# Nanobody variants against the ribonuclease P protein component

The target was the ribonuclease P protein component from Actinomycetota.

Target sequence: MLTASNRLRSSAEFTATTRNGFRVAKTHLVAHFHLPSGASGPAKVGFTVSSAVGGSVVRHRVTRQLRAGCQGLVADLPAGSRLVVRALPAAAQASTSDLQDELRAVVCAVIAKSTAQ

Starting nanobody, numbered sequentially along the chain: ELQLVESGGGLVQAGGSLTVSCAASGFAVSNYLMGWSRQAPGKERELVAGIFVDGSTEYADTVKGRFTISRDNAKNTLYLQMNSLKPEDTAMYYCARWPNGRGTDPSAKVYWGQGTQVTVSG

The predicted pose of the binder on its target:
Amino acid sequence: MLTASNRLRSSAEFTATTRNGFRVAKTHLVAHFHLPSGASGPAKVGFTVSSAVGGSVVRHRVTRQLRAGCQGLVADLPAGSRLVVRALPAAAQASTSDLQDELRAVVCAVIAKSTAQ
Amino acid sequence: ELQLVESGGGLVQAGGSLTVSCAASGFAVSNYLMGWSRQAPGKERELVAGIFVDGSTEYADTVKGRFTISRDNAKNTLYLQMNSLKPEDTAMYYCARWPNGRGTDPSAKVYWGQGTQVTVSG
């Protein structure tokens, strides 16, 4: 379970990350990664799971699966970074291991993009 | 003093195998997301393989099934075993340590080694 210090909370942070962040699309999710200039502190992760994924029970389950999958990965993100993970409709049928594999691939992709400079 | 020193590169025939290594000092490789990237002449640097703190691994699609990343925590060394090599694998191979978000004085900087050349001839 992600601790409170690793959770994106404000709508402003979600919007800024989605607008300014590097986008990675996978089968079951889309991620946006942003490392704001001068940012510090723990990396923060937020999740968006829309009604396109399913009813409230399905959305809650998918949200828990994504949060659990990020618990072990947040330490691998750069300090001060922001990650927004949006579930796609296919996430309703994804196994936990499918989502975990894609979250790991996202982390590798955003790190590869940040190292291109 | 943080250092990453790659070695083991060389000339190899297509279909052959080669292992490159990265000796790390100044930090423990087990505490960071570590990886290998490569850069062929005229191309952008691309991620080849990564190994997470928990030991799980990820690979670029172009090398899956042929390359294996591993680490030896006692020797503080990262490895890339490359099998079934193709001329397209010809590149300078770089070891990298990525920053982490743990909130203990981590740098946001990626640290790179000097690289080791791998040349695959057909």

Every structure and every effect on binding described here was computed, and none was measured in an experiment.

## Side chains across the three CDRs

The predicted effect of L33K+R102L on binding was negative. This mutant put a charge in place of a CDR1 leucine and a leucine in place of a CDR3 charge. Neither it nor the starting nanobody could be placed reliably on the target, so no contacts could explain the result. The starting design remained the current lead.

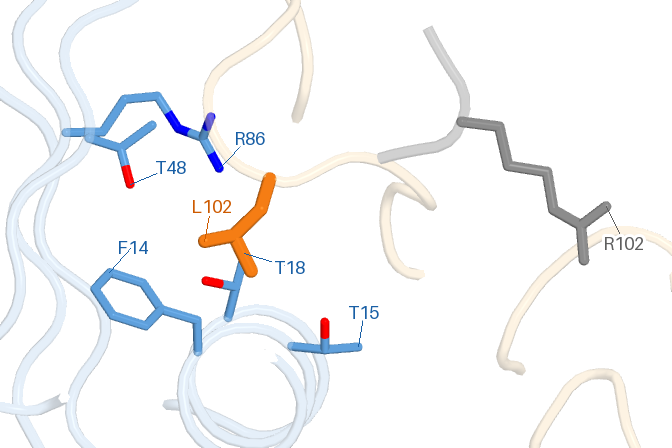
R102L near target Phe14, Thr15, Thr18, Thr48 and Arg86, with the old binder laid onto the new pose, the old side chain in gray, the new one in orange and target residues in blue. Throughout, dashed lines are the polar contacts of just the one model drawn; the text counts only contacts that most of the models share.

In silico, S56L+P106E lowered affinity for the target. A small CDR2 hydroxyl gave way to a larger hydrophobic group, and a rigid CDR3 proline to a flexible acid. The binding mode stayed uncertain, and the effects of the two edits could not be separated.

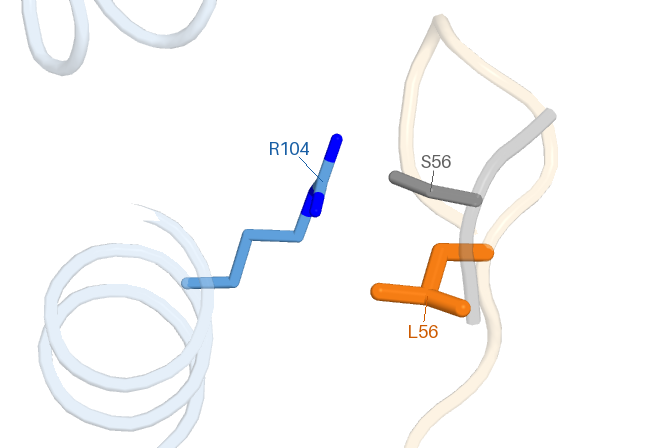
S56L shown with target Arg104.

The F52Q+V53S mutant was computed to be a looser binder than the current lead. It made two neighboring hydrophobic residues of CDR2 polar. That may have removed surface the loop could otherwise bury, although there was no dependable complex in which to check.

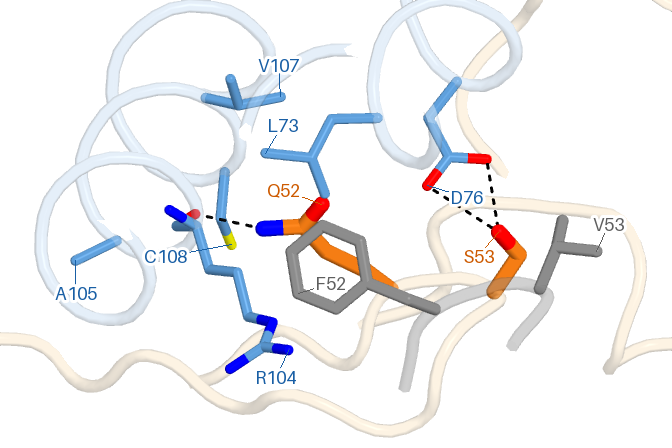
F52Q+V53S shown with target Leu73, Asp76, Arg104, Ala105, Val107 and Cys108.

The L33T mutant was expected to lose affinity. Threonine is shorter and more polar than leucine and branches closer to the backbone. Because this CDR1 edit came alone, it showed a preference for leucine over threonine, but the unresolved placement left the reason open.

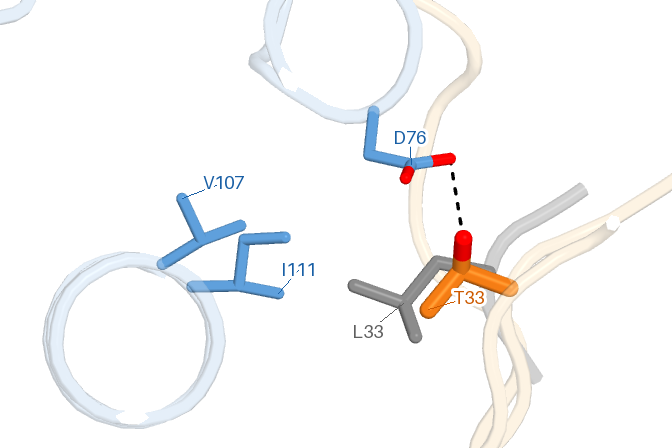
L33T shown with target Asp76, Val107 and Ile111.

For L33K+P99S, the modelled effect on binding was negative. The CDR1 lysine was now paired with a serine that would free the backbone early in CDR3. Again no binding mode could be trusted, and either edit might have been responsible.

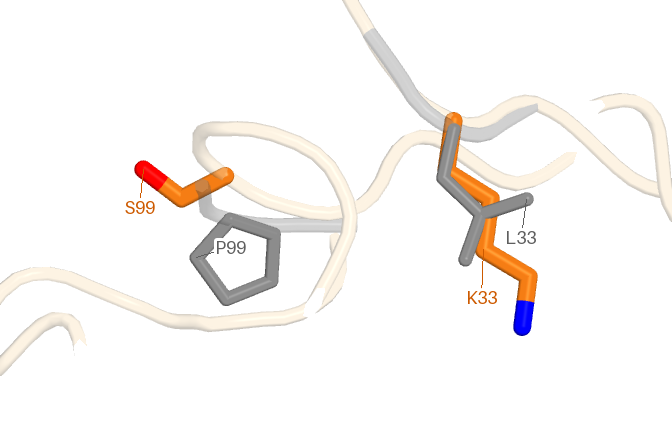
L33K+P99S with the old binder laid onto the new pose and no target residue close enough to draw.

By calculation, F52Y+V53N reduced affinity. CDR2 kept an aromatic ring at position 52, with an added hydroxyl, while position 53 took a polar amide. The complex remained ill defined, but this was the second time that making this pair more polar had ranked below the start.

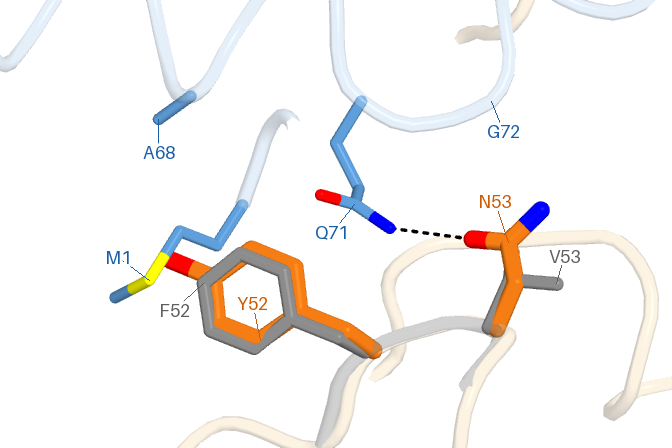
F52Y+V53N near target Met1, Ala68, Gln71 and Gly72, with the old binder laid onto the new pose.

N100F gave a binder predicted to be looser than the current lead. Replacing a small CDR3 amide with a phenyl ring added bulk and removed side-chain hydrogen bonding, though no reliable contacts showed which mattered. None of the edits up to this point was kept.

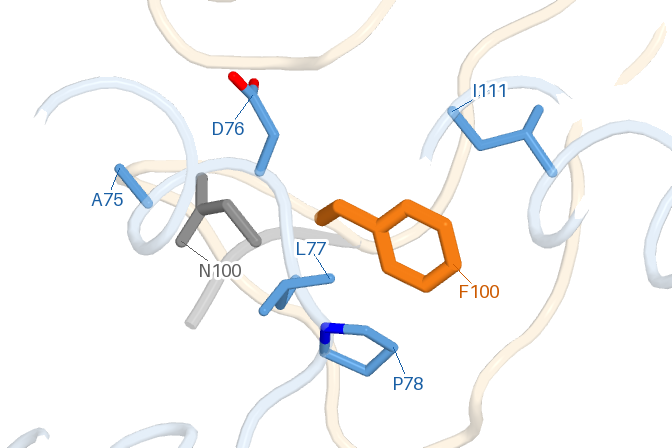
N100F shown with target Ala75, Asp76, Leu77, Pro78 and Ile111.

The V53I mutant was expected to gain affinity, and it became the current lead. With one more carbon on this CDR2 side chain, the nanobody took up a credible position on the target. Its Ile53 lay against the helical target residues Ala75 and Asp76 and made a backbone hydrogen bond to Asp76. The longer side chain plausibly reached the alanine methyl and the aliphatic part of the aspartate better than valine could, although there was no trustworthy valine complex for comparison.

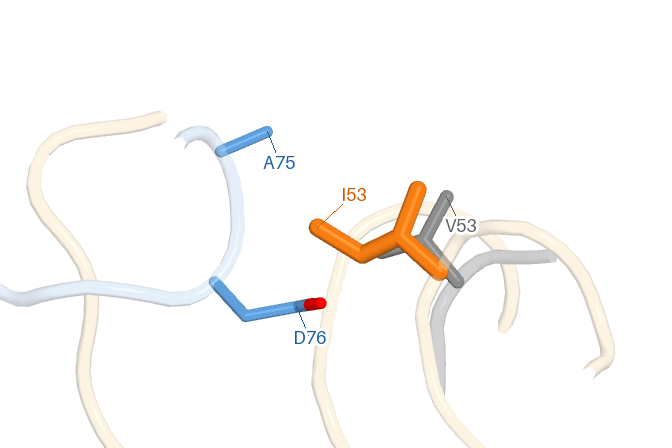
V53I shown with target Ala75 and Asp76.

## The target helix from Arg104 to Thr115

The computed effect of W98Y+P106R on binding was positive, and both CDR3 edits joined V53I in the current lead. The binder's Trp98 had rested on target Ile111, whereas Tyr98 reached both Ile111 and Ala112. Elsewhere, binder Leu33 picked up target Ile111 while binder Phe52 let go of target Val107, suggesting a small shift along the helix. Neither proline nor arginine at binder position 106 made a lasting contact. A better fit of the smaller ring was therefore the more visible explanation, but the edits were not tested apart.

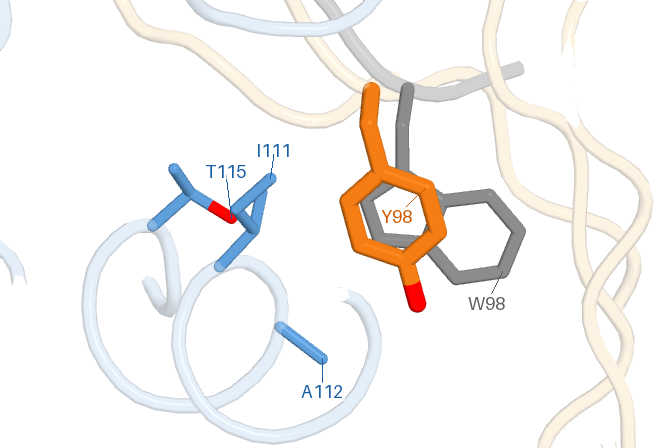
W98Y shown with target Ile111, Ala112 and Thr115.

In silico, G50N+S56D lowered affinity sharply. In the current lead, CDR2 Gly50 just grazed target Cys108 and Ser56 sat against target Arg104, but the mutant could no longer be placed with confidence. An aspartate beside an arginine looks attractive on paper, yet it did not rescue this pair. One possibility was that an asparagine had no room where the glycine had been.

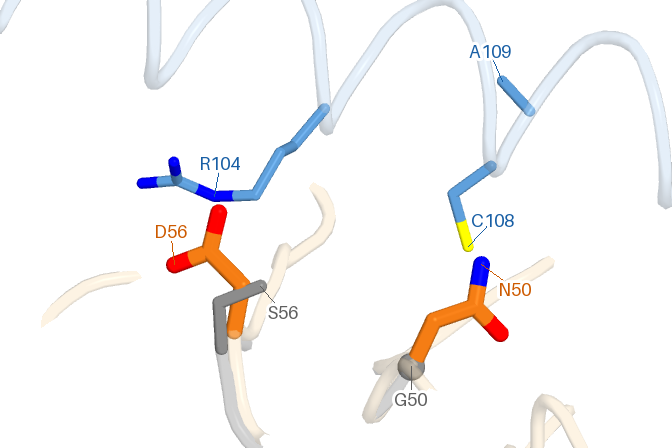
G50N+S56D laid onto the earlier design's pose, near target Arg104, Cys108 and Ala109.

T57Q was predicted to bind on par with the current lead and was not kept. Thr57 of CDR2 had only a glancing contact with target Arg104, and the longer glutamine found no consistent partner. That suited a peripheral position where one neutral polar residue could stand in for another.

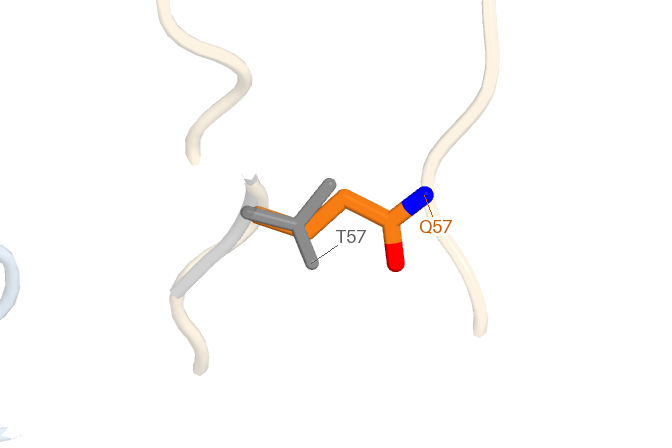
T57Q, with no target residue close enough to draw.

The L33K+A108K mutant was expected to lose a great deal of affinity. The binder's Leu33 had been nestled among target Asp76, Cys108 and Ile111, while Ala108 of CDR3 only brushed target Leu35 and Thr115. With both lysines present, the defined binding mode disappeared. A lysine at position 33 might have paired with the aspartate, but it would also have brought a charge against the nonpolar cysteine and isoleucine. Every mutant that replaced Leu33 had ranked lower, although lysine was never tried there alone.

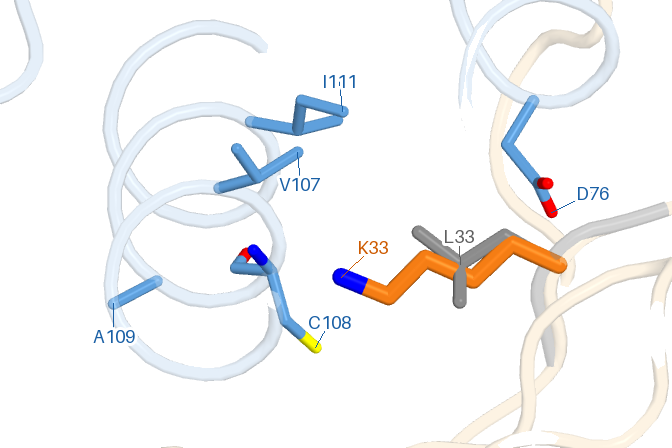
L33K laid onto the earlier design's pose, near target Asp76, Val107, Cys108, Ala109 and Ile111.

## Around target Gly72, Ala75 and Asp76

The predicted effect of I53M+A108F on binding was neutral, so the current lead stood. Met53 reproduced the isoleucine's contacts with target Ala75 and Asp76, including the backbone hydrogen bond. In CDR3, Phe108 leaned more firmly on target Leu35 than the alanine had, but lost the faint touch on target Thr115. Unless the edits offset each other, position 53 accepted another hydrophobic residue of similar size, and the added ring bought little.

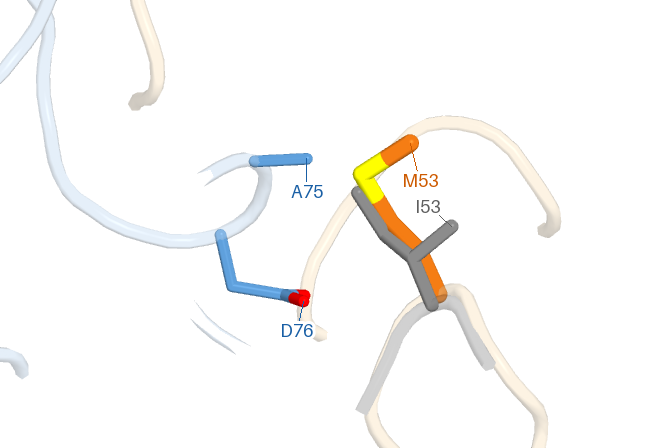
I53M shown with target Ala75 and Asp76.

By calculation, N100H reduced affinity severely. The binder's Asn100 had skimmed the target from Ala75 to Ala79, where a helix runs out into a loop, and the histidine mutant had no reliable placement. Light contacts evidently did not make this position free to vary. Since phenylalanine had also ranked lower here, a ring may have been too bulky for the site or unable to support the same CDR3 conformation.

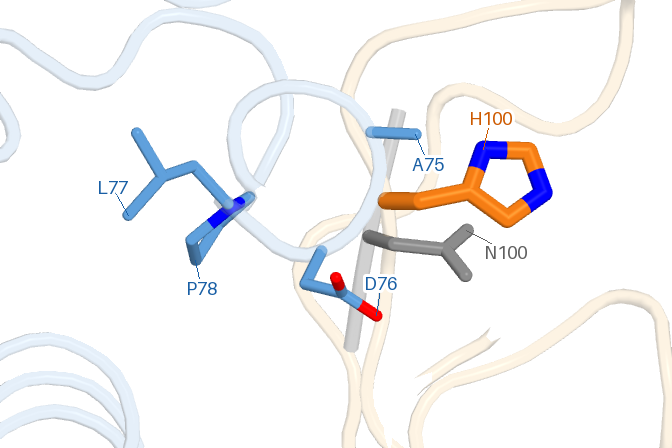
N100H shown with target Ala75, Asp76, Leu77 and Pro78.

D54S gave a binder modelled as tighter than the current lead, and the edit was carried forward. Aspartate and serine at this CDR2 position both made only marginal contact with target Gly72, so the contacts did not explain the gain. Removing a negative charge from a loop that approached target Asp76 may have eased repulsion or lowered the cost of shedding water.

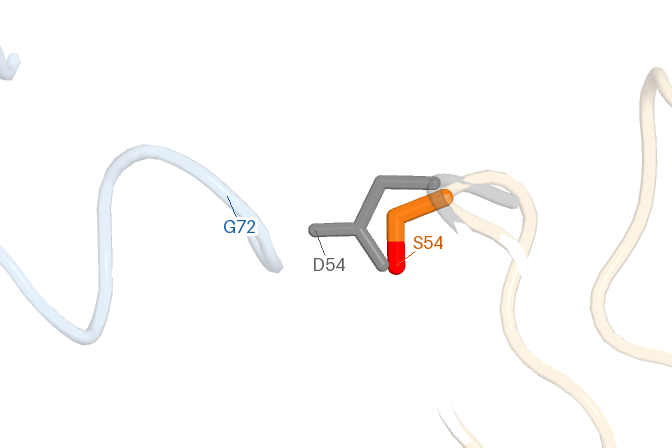
D54S shown with target Gly72.

## The helix face at target Ala105 and Cys108

The E58W+G103D mutant was expected to gain affinity, and it became the current lead. Glu58 of CDR2 had lain along target Arg104, Ala105 and Cys108, forming a salt bridge with the arginine. Trp58 gave up the arginine and kept the other two, whose small nonpolar side chains plausibly let an indole lie close to the helix. An exposed salt bridge is often worth little because water competes for both partners.

Position 103 in CDR3 had no persistent target contact as either glycine or aspartate. Nearby, however, binder Asn100 settled against target Asp76 and lost a main-chain hydrogen bond with the backbone of target Ala79. With contacts changing in both loops, the gain could not be assigned to the tryptophan alone.

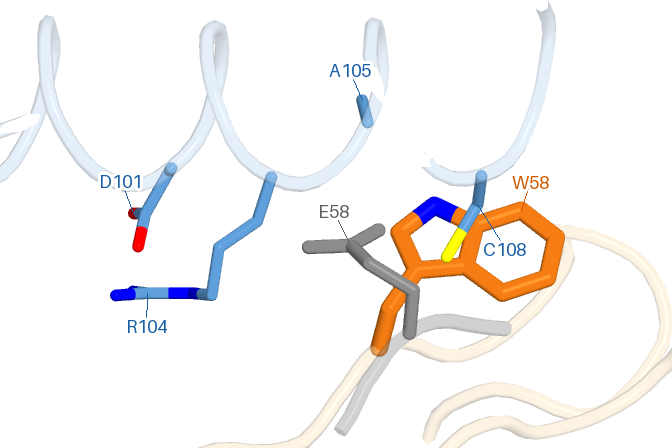
E58W shown with target Asp101, Arg104, Ala105 and Cys108.

## The helix-to-loop junction from target Ala75 to Ala79

For G101I, the computed effect on binding was neutral, and the glycine stayed. Gly101 of CDR3 had lightly touched target Leu77, Pro78 and Ala79, whereas isoleucine made firmer contact with Ala79 alone. That small hydrophobic gain may have been balanced by the loss of glycine's backbone freedom.

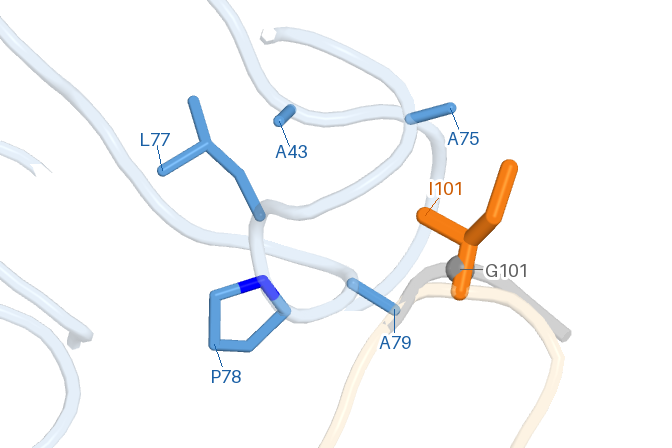
G101I shown with target Ala43, Ala75, Leu77, Pro78 and Ala79.

In silico, Y32N+I53K lowered affinity by a large margin. Position 32 of CDR1 stayed in marginal contact with target Asp76. Lys53 kept both the packing and the backbone hydrogen bond with Asp76 but lost target Ala75, while binder Leu33 gained a backbone hydrogen bond to Asp76. Neither that bond nor a positive charge beside the aspartate was enough. Losing nonpolar cover over Ala75 would fit the other results at position 53, though removing the tyrosine ring could also have unsettled CDR1.

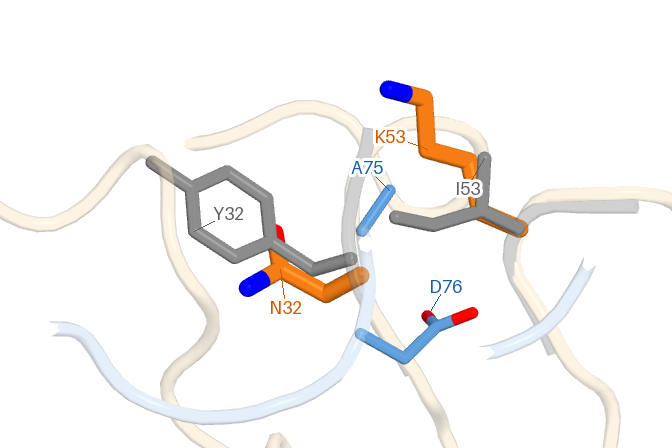
Y32N+I53K shown with target Ala75 and Asp76.

## The whole interface

The best design of the series was V53I+D54S+E58W+W98Y+G103D+P106R. It ranked far above the start in predicted binding, and its interface was modelled with moderate confidence.

Final sequence: ELQLVESGGGLVQAGGSLTVSCAASGFAVSNYLMGWSRQAPGKERELVAGIFISGSTWYADTVKGRFTISRDNAKNTLYLQMNSLKPEDTAMYYCARYPNGRDTDRSAKVYWGQGTQVTVSG

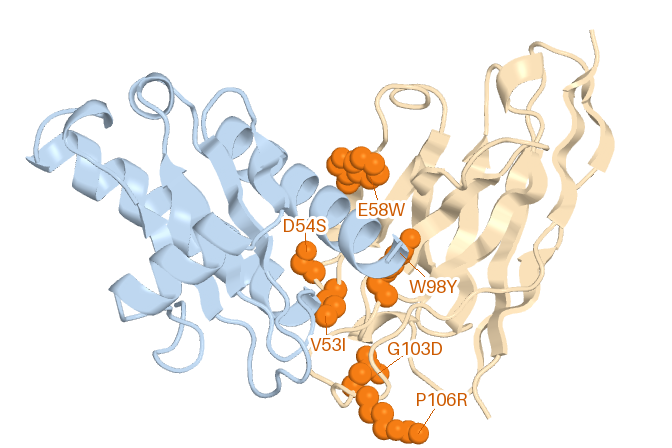
The whole final complex, with the target in pale blue, the binder in pale orange and the side chains that differ from the start as orange spheres.

The predictions favored a largely hydrophobic and aromatic surface laid across two target helices, with CDR2 supplying much of it. The binder's Phe52 bridged the helices, contacting target Leu73 and Asp76 on one and Arg104, Val107 and Cys108 on the other. Position 53 did best with isoleucine, or apparently methionine, covering target Ala75 while keeping the backbone hydrogen bond to Asp76. The binder's small Ser56 met target Arg104, its Trp58 covered target Ala105 and Cys108, and its framework Leu47 also reached that cysteine.

Outside CDR2, the models favored leucine at binder position 33 and a compact asparagine at 100, both against target Asp76. The binder's Tyr98 supplied a ring for target Ile111, and its nonpolar Pro99 and Val110 rested on target Thr115. At the edge of the site, binder position 54 preferred neutral serine to aspartate.

The predictions argued most directly against rings at binder position 100 and threonine at 33. On the weaker evidence of paired edits, they also disfavored lysine at 33, polar or charged replacements at 52 and 53, and asparagine at 50 combined with aspartate at 56. Although target Asp76 and Arg104 seem to invite opposite charges, the higher-ranked designs met them mainly with close-fitting, uncharged side chains.